# Substitutions in a nanobody against an archaeal FeoA-like protein

The target is the ferrous iron transporter FeoA-like domain-containing protein from a Thermoprotei archaeon.

Target sequence: MPSLSVNNKVFRITEVRGGLSLLQKLIPFGIYPGAKIKVLSIGRKGVLIEVNNSIVFLDNKIFSKIYYRG

Starting nanobody, numbered sequentially along its chain: QVQLVESGGGLVQAGGSLRLSCAASGYSVSSLHMGWFRQAPGKEREGVAAMIGSTGLTLYADSVKGRFTISRDKGKNTVYLQMDSLKPEDTATYYCAAVPPGRYSPEWTQWGQGTQVTVSS

This is the structural model for those sequences.
Amino acid sequence: MPSLSVNNKVFRITEVRGGLSLLQKLIPFGIYPGAKIKVLSIGRKGVLIEVNNSIVFLDNKIFSKIYYRG
Amino acid sequence: QVQLVESGGGLVQAGGSLRLSCAASGYSVSSLHMGWFRQAPGKEREGVAAMIGSTGLTLYADSVKGRFTISRDKGKNTVYLQMDSLKPEDTATYYCAAVPPGRYSPEWTQWGQGTQVTVSS
Repeated sequence: MPSLSVNNKVFRITEVRGGLSLLQKLIPFGIYPGAKIKVLSIGRKGVLIEVNNSIVFLDNKIFSKIYYRG
Repeated sequence: QVQLVESGGGLVQAGGSLRLSCAASGYSVSSLHMGWFRQAPGKEREGVAAMIGSTGLTLYADSVKGRFTISRDKGKNTVYLQMDSLKPEDTATYYCAAVPPGRYSPEWTQWGQGTQVTVSS
């Protein structure tokens, strides 16, 4: 069941698993260790995040490889 | 806009070393996310090394970790790829690429012309 929630909490990415083959695709979106993100919406098929003043949708497979802390 | 000019490719014996350079203009290399990619004939282009501009964090493909080093010289506005212990399977065209500041896209948007590295056995 998809849901929309607005959250002002900022998280810092601590690790992205999947090696450089994945990270090379995420870096252009501003997603890498040390980047700050906001989680805007968590749905059945993925997560909508704000990073570097842009909104990015990450499917569940990709998002599961991103580790972060508050 | 960013312009990237690569140099330093050539023919080298297995076990040898080579240093690639990527001179950038238009932006400081400290504000760019920089990457080295390579493509061998008949294969897809693959990422080799990357440097996150804002933090200086370096990242490597498993196949080159411990042998290749990405670095930068802010005074020359240049990014380097030091390649040590070269193997014949490192033979490829090597490309420098960058992501400038601002709104990001799903792809690396700035590319150099490519420089050939050939490692003979």

All structures and outcomes here are computed predictions, and none comes from an experiment.

## Pro106Met

What happens when Pro106Met puts a flexible side chain into the nanobody's CDR3 loop? Predicted affinity stays about the same. Both residues lie against target Phe29, so this contact seems not to need the proline ring. The starting design remains the parent sequence, on which the next variant is built.

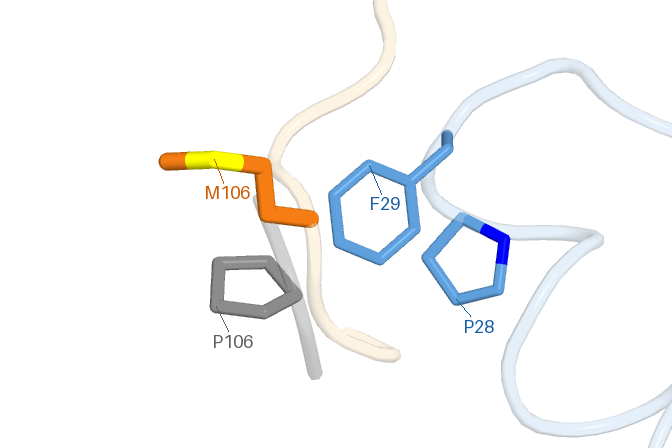
Pro106Met beside target Pro28 and Phe29, with the old side chain gray, the new one orange and target residues blue. Here and below, any dashes link polar atoms that lie close in one sampled model; the text goes by what most predictions agree on, which may be fewer bonds.

## Leu57Phe and Val99Pro

How does Leu57Phe in CDR2 fare together with Val99Pro in CDR3? Predicted affinity falls sharply, and the pair is dropped. In the parent sequence, Leu57 touches target Pro33 and Val99 touches target Pro28. The variant cannot be placed reliably on the target. Added bulk at 57 or a constrained backbone at 99 could be responsible.

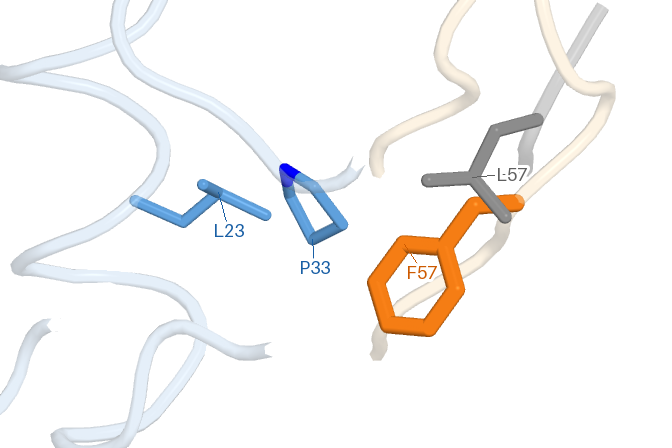
Leu57Phe with target Leu23 and Pro33.

## Ile52Phe

What does an aromatic ring do in CDR2, through Ile52Phe? It brings a large predicted loss, so isoleucine stays. Binder Ile52 nestles against target Ile27 and Tyr32, while the variant has no dependable binding geometry. Both side chains are hydrophobic, which suggests a problem of size or shape.

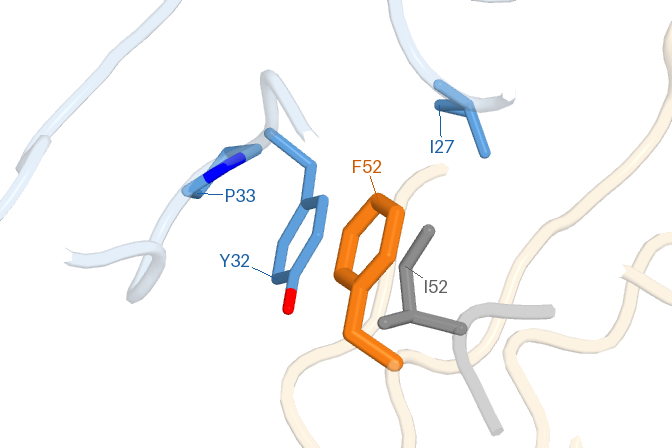
Ile52Phe with target Ile27, Tyr32 and Pro33.

## Ile52Leu, Tyr104Phe and Pro106Val

What if Ile52Leu in CDR2 joins Tyr104Phe and Pro106Val in CDR3? The set is predicted to be damaging and is not kept. Leu52 still meets target Ile27 and Tyr32, and Val106 still meets target Phe29.

The visible change is at binder position 104. Tyrosine touches target Pro28, Phe29, Gly30 and Asn52, hydrogen bonding to the last, whereas phenylalanine touches target Phe29, Ser54 and Val56. The missing hydroxyl is a plausible cause, though this variant does not isolate it.

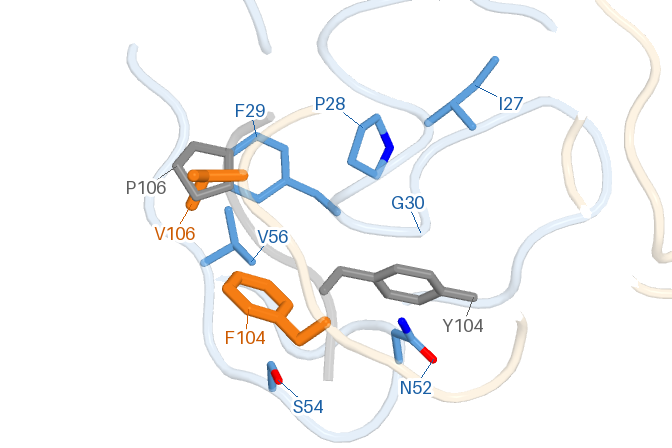
Tyr104Phe and Pro106Val with target Pro28, Phe29, Gly30, Asn52, Ser54 and Val56.

## Leu59Tyr

Which way does Leu59Tyr in CDR2 move the design? Predicted affinity rises, and this variant becomes the parent sequence. Leucine reaches only target Leu23, while tyrosine spans Leu23 and Pro33, and binder Leu57 gives up its own contact with Pro33. A broad ring probably covers these two nonpolar side chains more effectively.

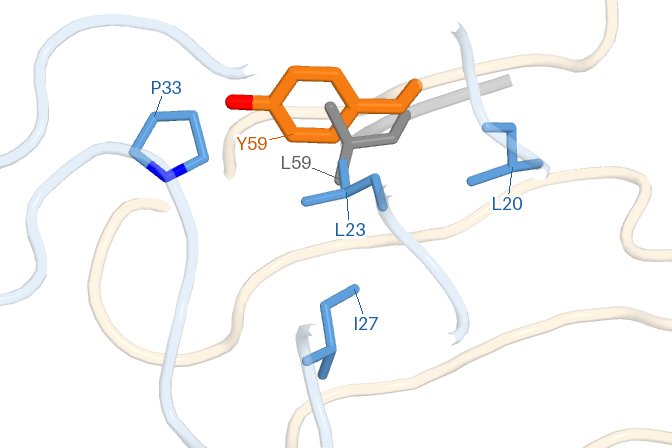
Leu59Tyr with target Leu20, Leu23, Ile27 and Pro33.

## Thr55Ser

Does removing a methyl group from CDR2 with Thr55Ser matter? The substitution is predicted to be tolerated, with no clear gain, and is not adopted. Thr55 only grazes target Pro33 and serine makes no lasting contact, as might be expected at the rim of an interface. Elsewhere, binder Trp108 adds packing against target Gln24.

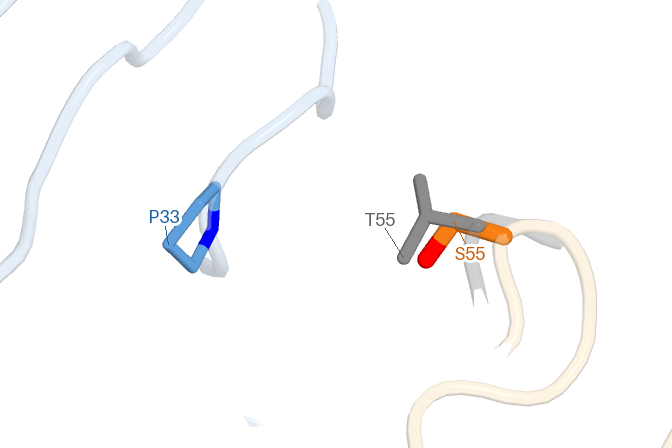
Thr55Ser with target Pro33.

## Ser54Gly and Ser105Asp

What comes of pairing Ser54Gly in CDR2 with Ser105Asp in CDR3? Predicted affinity hardly moves, and the parent sequence stands. Binder position 54 loses a faint touch on target Tyr32. Position 105 keeps its hydrogen bond to target Pro28, which runs between backbones and so needs no particular side chain. A backbone hydrogen bond to target Gln24 passes from framework Gly47 to Ala49.

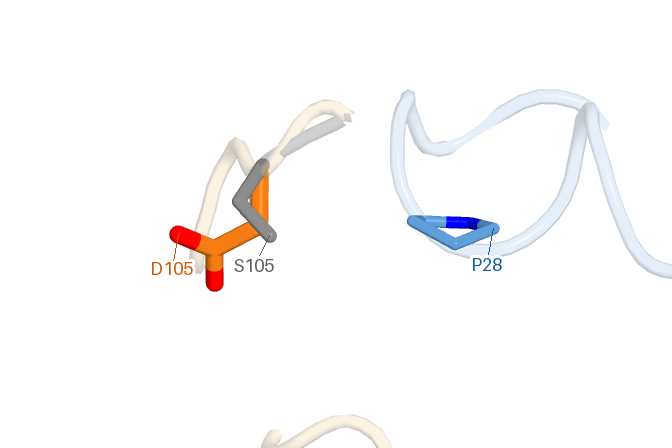
Ser105Asp with target Pro28.

## Thr55Leu and Ser105Leu

And two leucines in place of small polar residues, Thr55Leu and Ser105Leu? The result is a predicted loss, and the variant is set aside. Leu55 loses threonine's light touch on target Pro33, while Leu105 retains the backbone bond to target Pro28. Binder Val99, Tyr104 and Trp108 even gain interactions, so the contacts do not explain the decline.

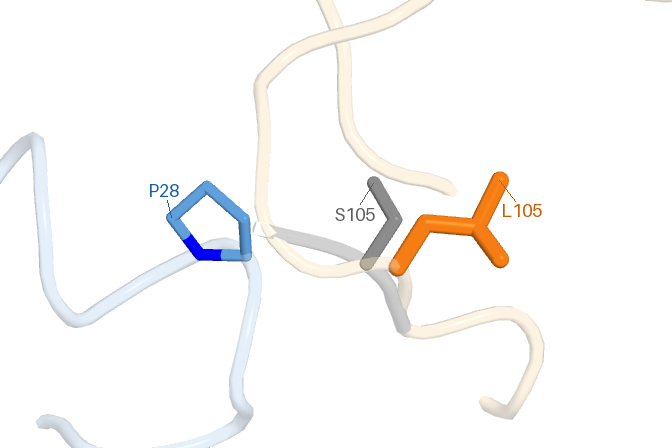
Ser105Leu with target Pro28.

## Tyr59Phe and Pro106Val

How does the design respond to Tyr59Phe with Pro106Val? Predicted affinity holds roughly level, leaving the parent sequence unchanged. Phe59 covers target Leu23 and Pro33 as tyrosine does, and Val106 replaces proline against target Phe29. This hints that the earlier loss involving Pro106Val owes more to Ile52Leu or Tyr104Phe.

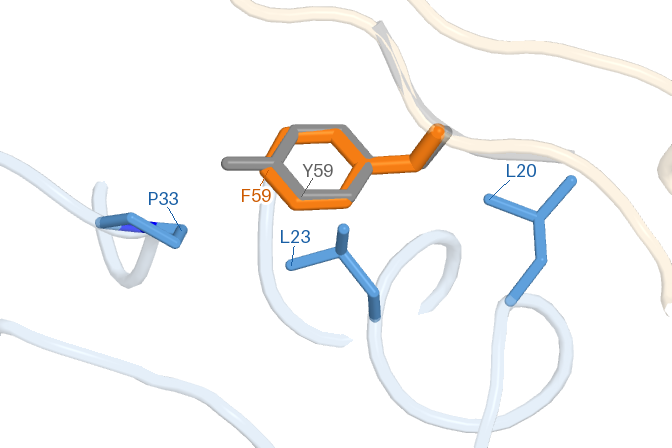
Tyr59Phe with target Leu20, Leu23 and Pro33.

## His33Phe, Val99Pro and Tyr104Leu

What follows from His33Phe in CDR1 plus Val99Pro and Tyr104Leu in CDR3? They are predicted to be severely damaging and are discarded. In the parent sequence, His33 lies against target Ile27 and Tyr32 and hydrogen bonds to the latter, Val99 meets target Pro28, and Tyr104 meets target Phe29. No trustworthy complex emerges for the variant. Both variants carrying Val99Pro fare very poorly, which casts suspicion on proline without proving the case.

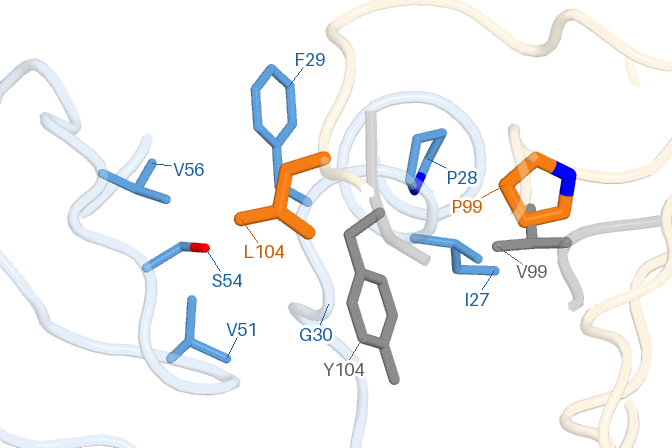
Tyr104Leu and Val99Pro with target Ile27, Pro28, Phe29 and Gly30.

## Pro106Arg and Glu107Ser

What is the effect of making CDR3 more positive with Pro106Arg and Glu107Ser? There is a predicted gain, and both enter the parent sequence. Arg106 rests on target Phe29 as proline does, and Ser107, like glutamate, just brushes target Pro28. These unchanged contacts leave the gain unexplained. Charge or loop flexibility may contribute, and neither substitution can be credited alone.

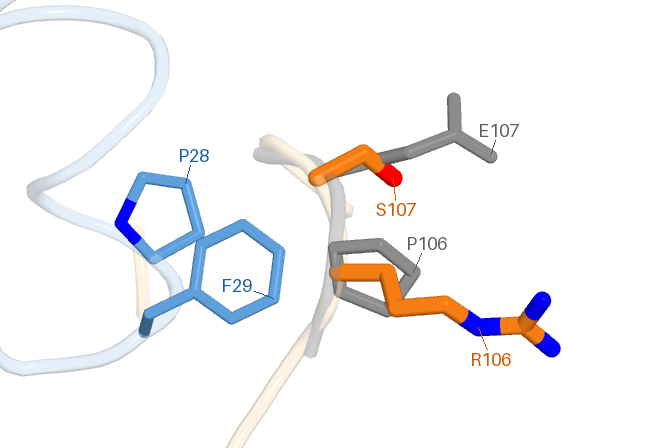
Pro106Arg and Glu107Ser with target Pro28 and Phe29.

## Tyr59Leu and Trp108His

Where does the reversion Tyr59Leu lead when combined with Trp108His in CDR3? Predicted affinity falls steeply, so both parent residues stay. Tyr59 bridges target Leu23 and Pro33, while Trp108 covers target Ile27 and Pro28 and hydrogen bonds to the backbone of target Gln24. The variant's placement is too uncertain to read contacts from. Histidine may be too small to replace the indole, but the reversion probably costs something too.

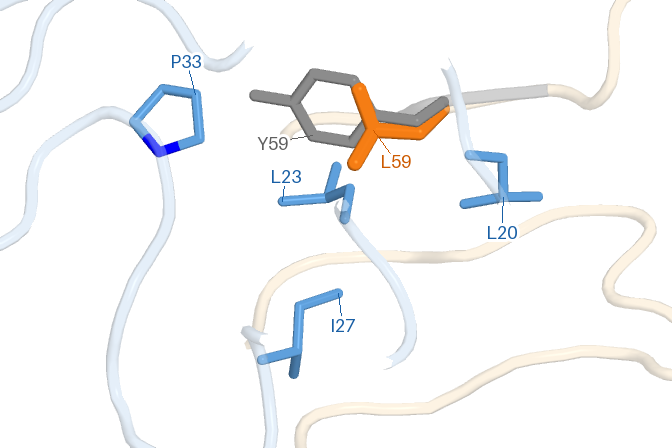
Tyr59Leu, laid onto the parent's pose, with target Leu20, Leu23, Ile27 and Pro33.

## Ser54Ala, Tyr59Leu and Val99Gln

What if Tyr59Leu comes with Ser54Ala and Val99Gln instead? This variant shows a predicted loss and is not retained. Leu59 keeps target Leu23 but cedes Pro33 to binder Leu57, and binder Arg106 leaves target Phe29. Ala54 has no stable contact, while Gln99 touches target Ile27 as well as Pro28. Losing the ring at 59 fits the earlier single substitution, although a polar amide on this nonpolar patch may also hurt.

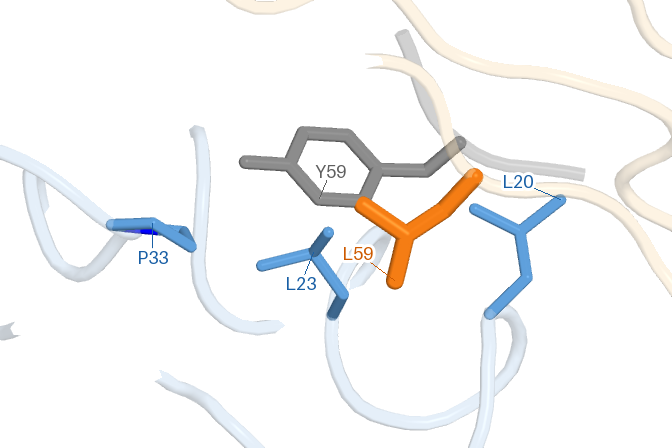
Tyr59Leu with target Leu20, Leu23 and Pro33.

## Ala50Gly

How much difference does Ala50Gly in CDR2 make? Predicted affinity falls, and alanine is kept. Its methyl group lightly touches target Leu20 and Ile27, whereas glycine makes no persistent contact. Even so small a group may fill a gap, or alanine may hold the backbone steadier.

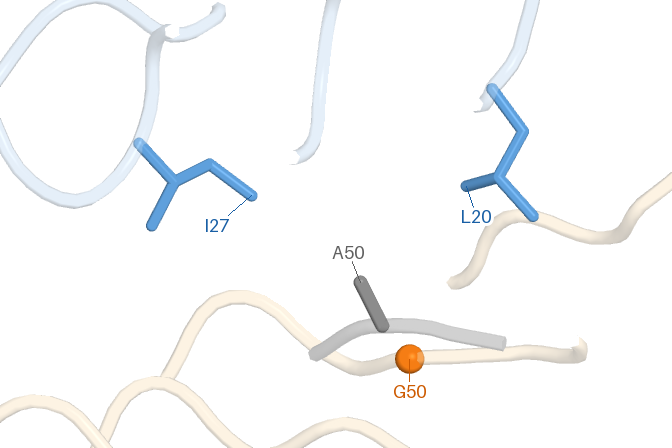
Ala50Gly with target Leu20 and Ile27.

## Tyr59Phe

What does Tyr59Phe do by itself? It is predicted to be tolerated, with no clear change, and the parent sequence keeps tyrosine. Either ring reaches target Leu23 and Pro33. The advantage over leucine therefore seems to come from the ring, with little owed to the hydroxyl.

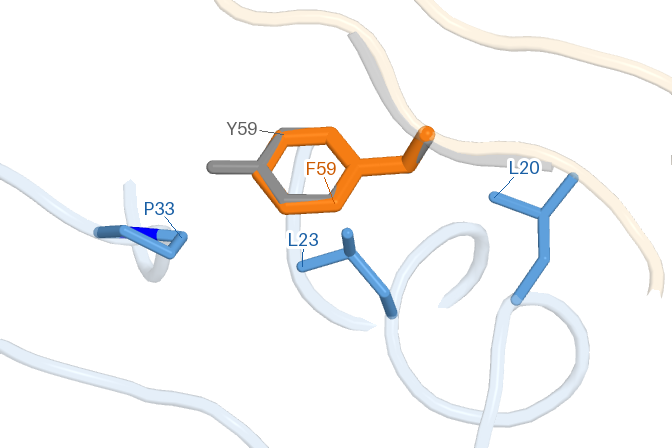
Tyr59Phe with target Leu20, Leu23 and Pro33.

## Ser54Lys, Gly102Gln and Ser105Leu

How does Ser54Lys in CDR2 combine with Gly102Gln and Ser105Leu in CDR3? The set is predicted to be advantageous, and all three are carried forward. Yet each position loses contacts. Lys54 gives up a faint touch on target Tyr32, and Gln102 lacks glycine's backbone hydrogen bond to target Asn52. Leu105 keeps the backbone bond to target Pro28 but loses packing there and a backbone bond to target Phe29.

The additions lie elsewhere: binder Val99 gains target Ile27, and binder Tyr104 gains target Pro28 and Gly30. CDR3 may be settling differently. Since Ser105Leu also appears in a variant with a predicted loss, the credit belongs to the combination.

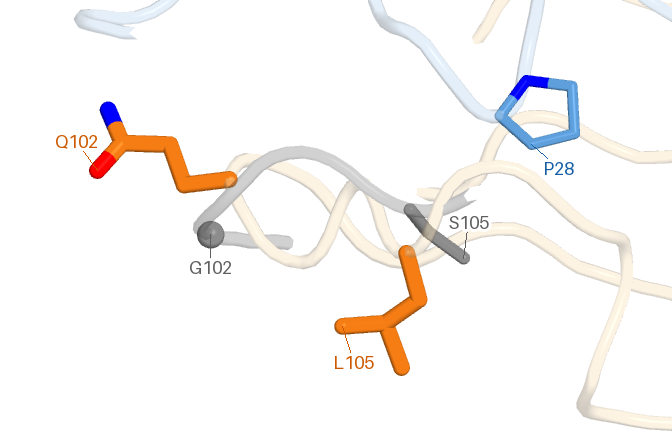
Ser105Leu and Gly102Gln with target Pro28.

## What does this target want from a binder?

The best design overall carries Ser54Lys, Leu59Tyr, Gly102Gln, Ser105Leu, Pro106Arg and Glu107Ser. It shows a large predicted gain over the start, and its interface is modelled with confidence.

Final sequence: QVQLVESGGGLVQAGGSLRLSCAASGYSVSSLHMGWFRQAPGKEREGVAAMIGKTGLTYYADSVKGRFTISRDKGKNTVYLQMDSLKPEDTATYYCAAVPPQRYLRSWTQWGQGTQVTVSS

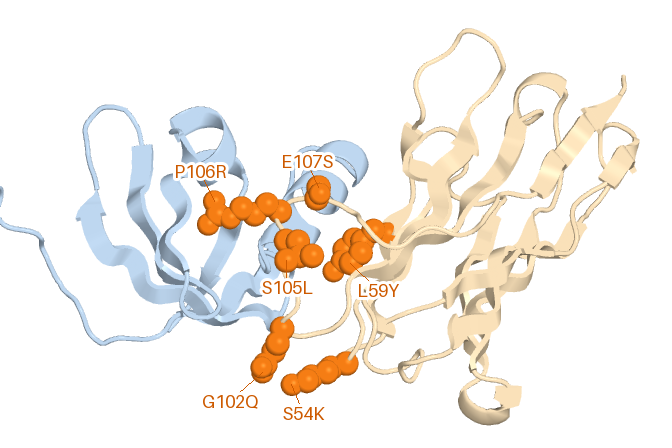
The whole final complex, with the target pale blue, the binder pale orange and side chains that differ from the start as orange spheres.

The predictions favor a binder that covers the target's largely nonpolar helical patch of Leu23, Ile27, Pro28 and Phe29, along with loop residues Tyr32 and Pro33. The clearest preference is for an aromatic ring at binder position 59, tyrosine or phenylalanine, spanning target Leu23 and Pro33. Binder His33 and Ile52 meet target Ile27 and Tyr32, while Val99 and Trp108 cover target Ile27 and Pro28. Binder Tyr104 lies across target Pro28 to Gly30 and, in the final model, hydrogen bonds to target Tyr32.

Target Gln24 is held by binder Phe37, Trp108 and the backbone of Ala49. Binder positions 105 and 106 bond to target Pro28 through their backbones and accept varied side chains. Arg106, favored together with Ser107, also rests on target Phe29 and hydrogen bonds to the backbone of target Ile55.

The predictions disfavor phenylalanine at binder position 52 and glycine at 50. They also suggest caution with proline or glutamine at 99 and with replacing His33, Tyr104 or Trp108, though that evidence comes only from combined substitutions.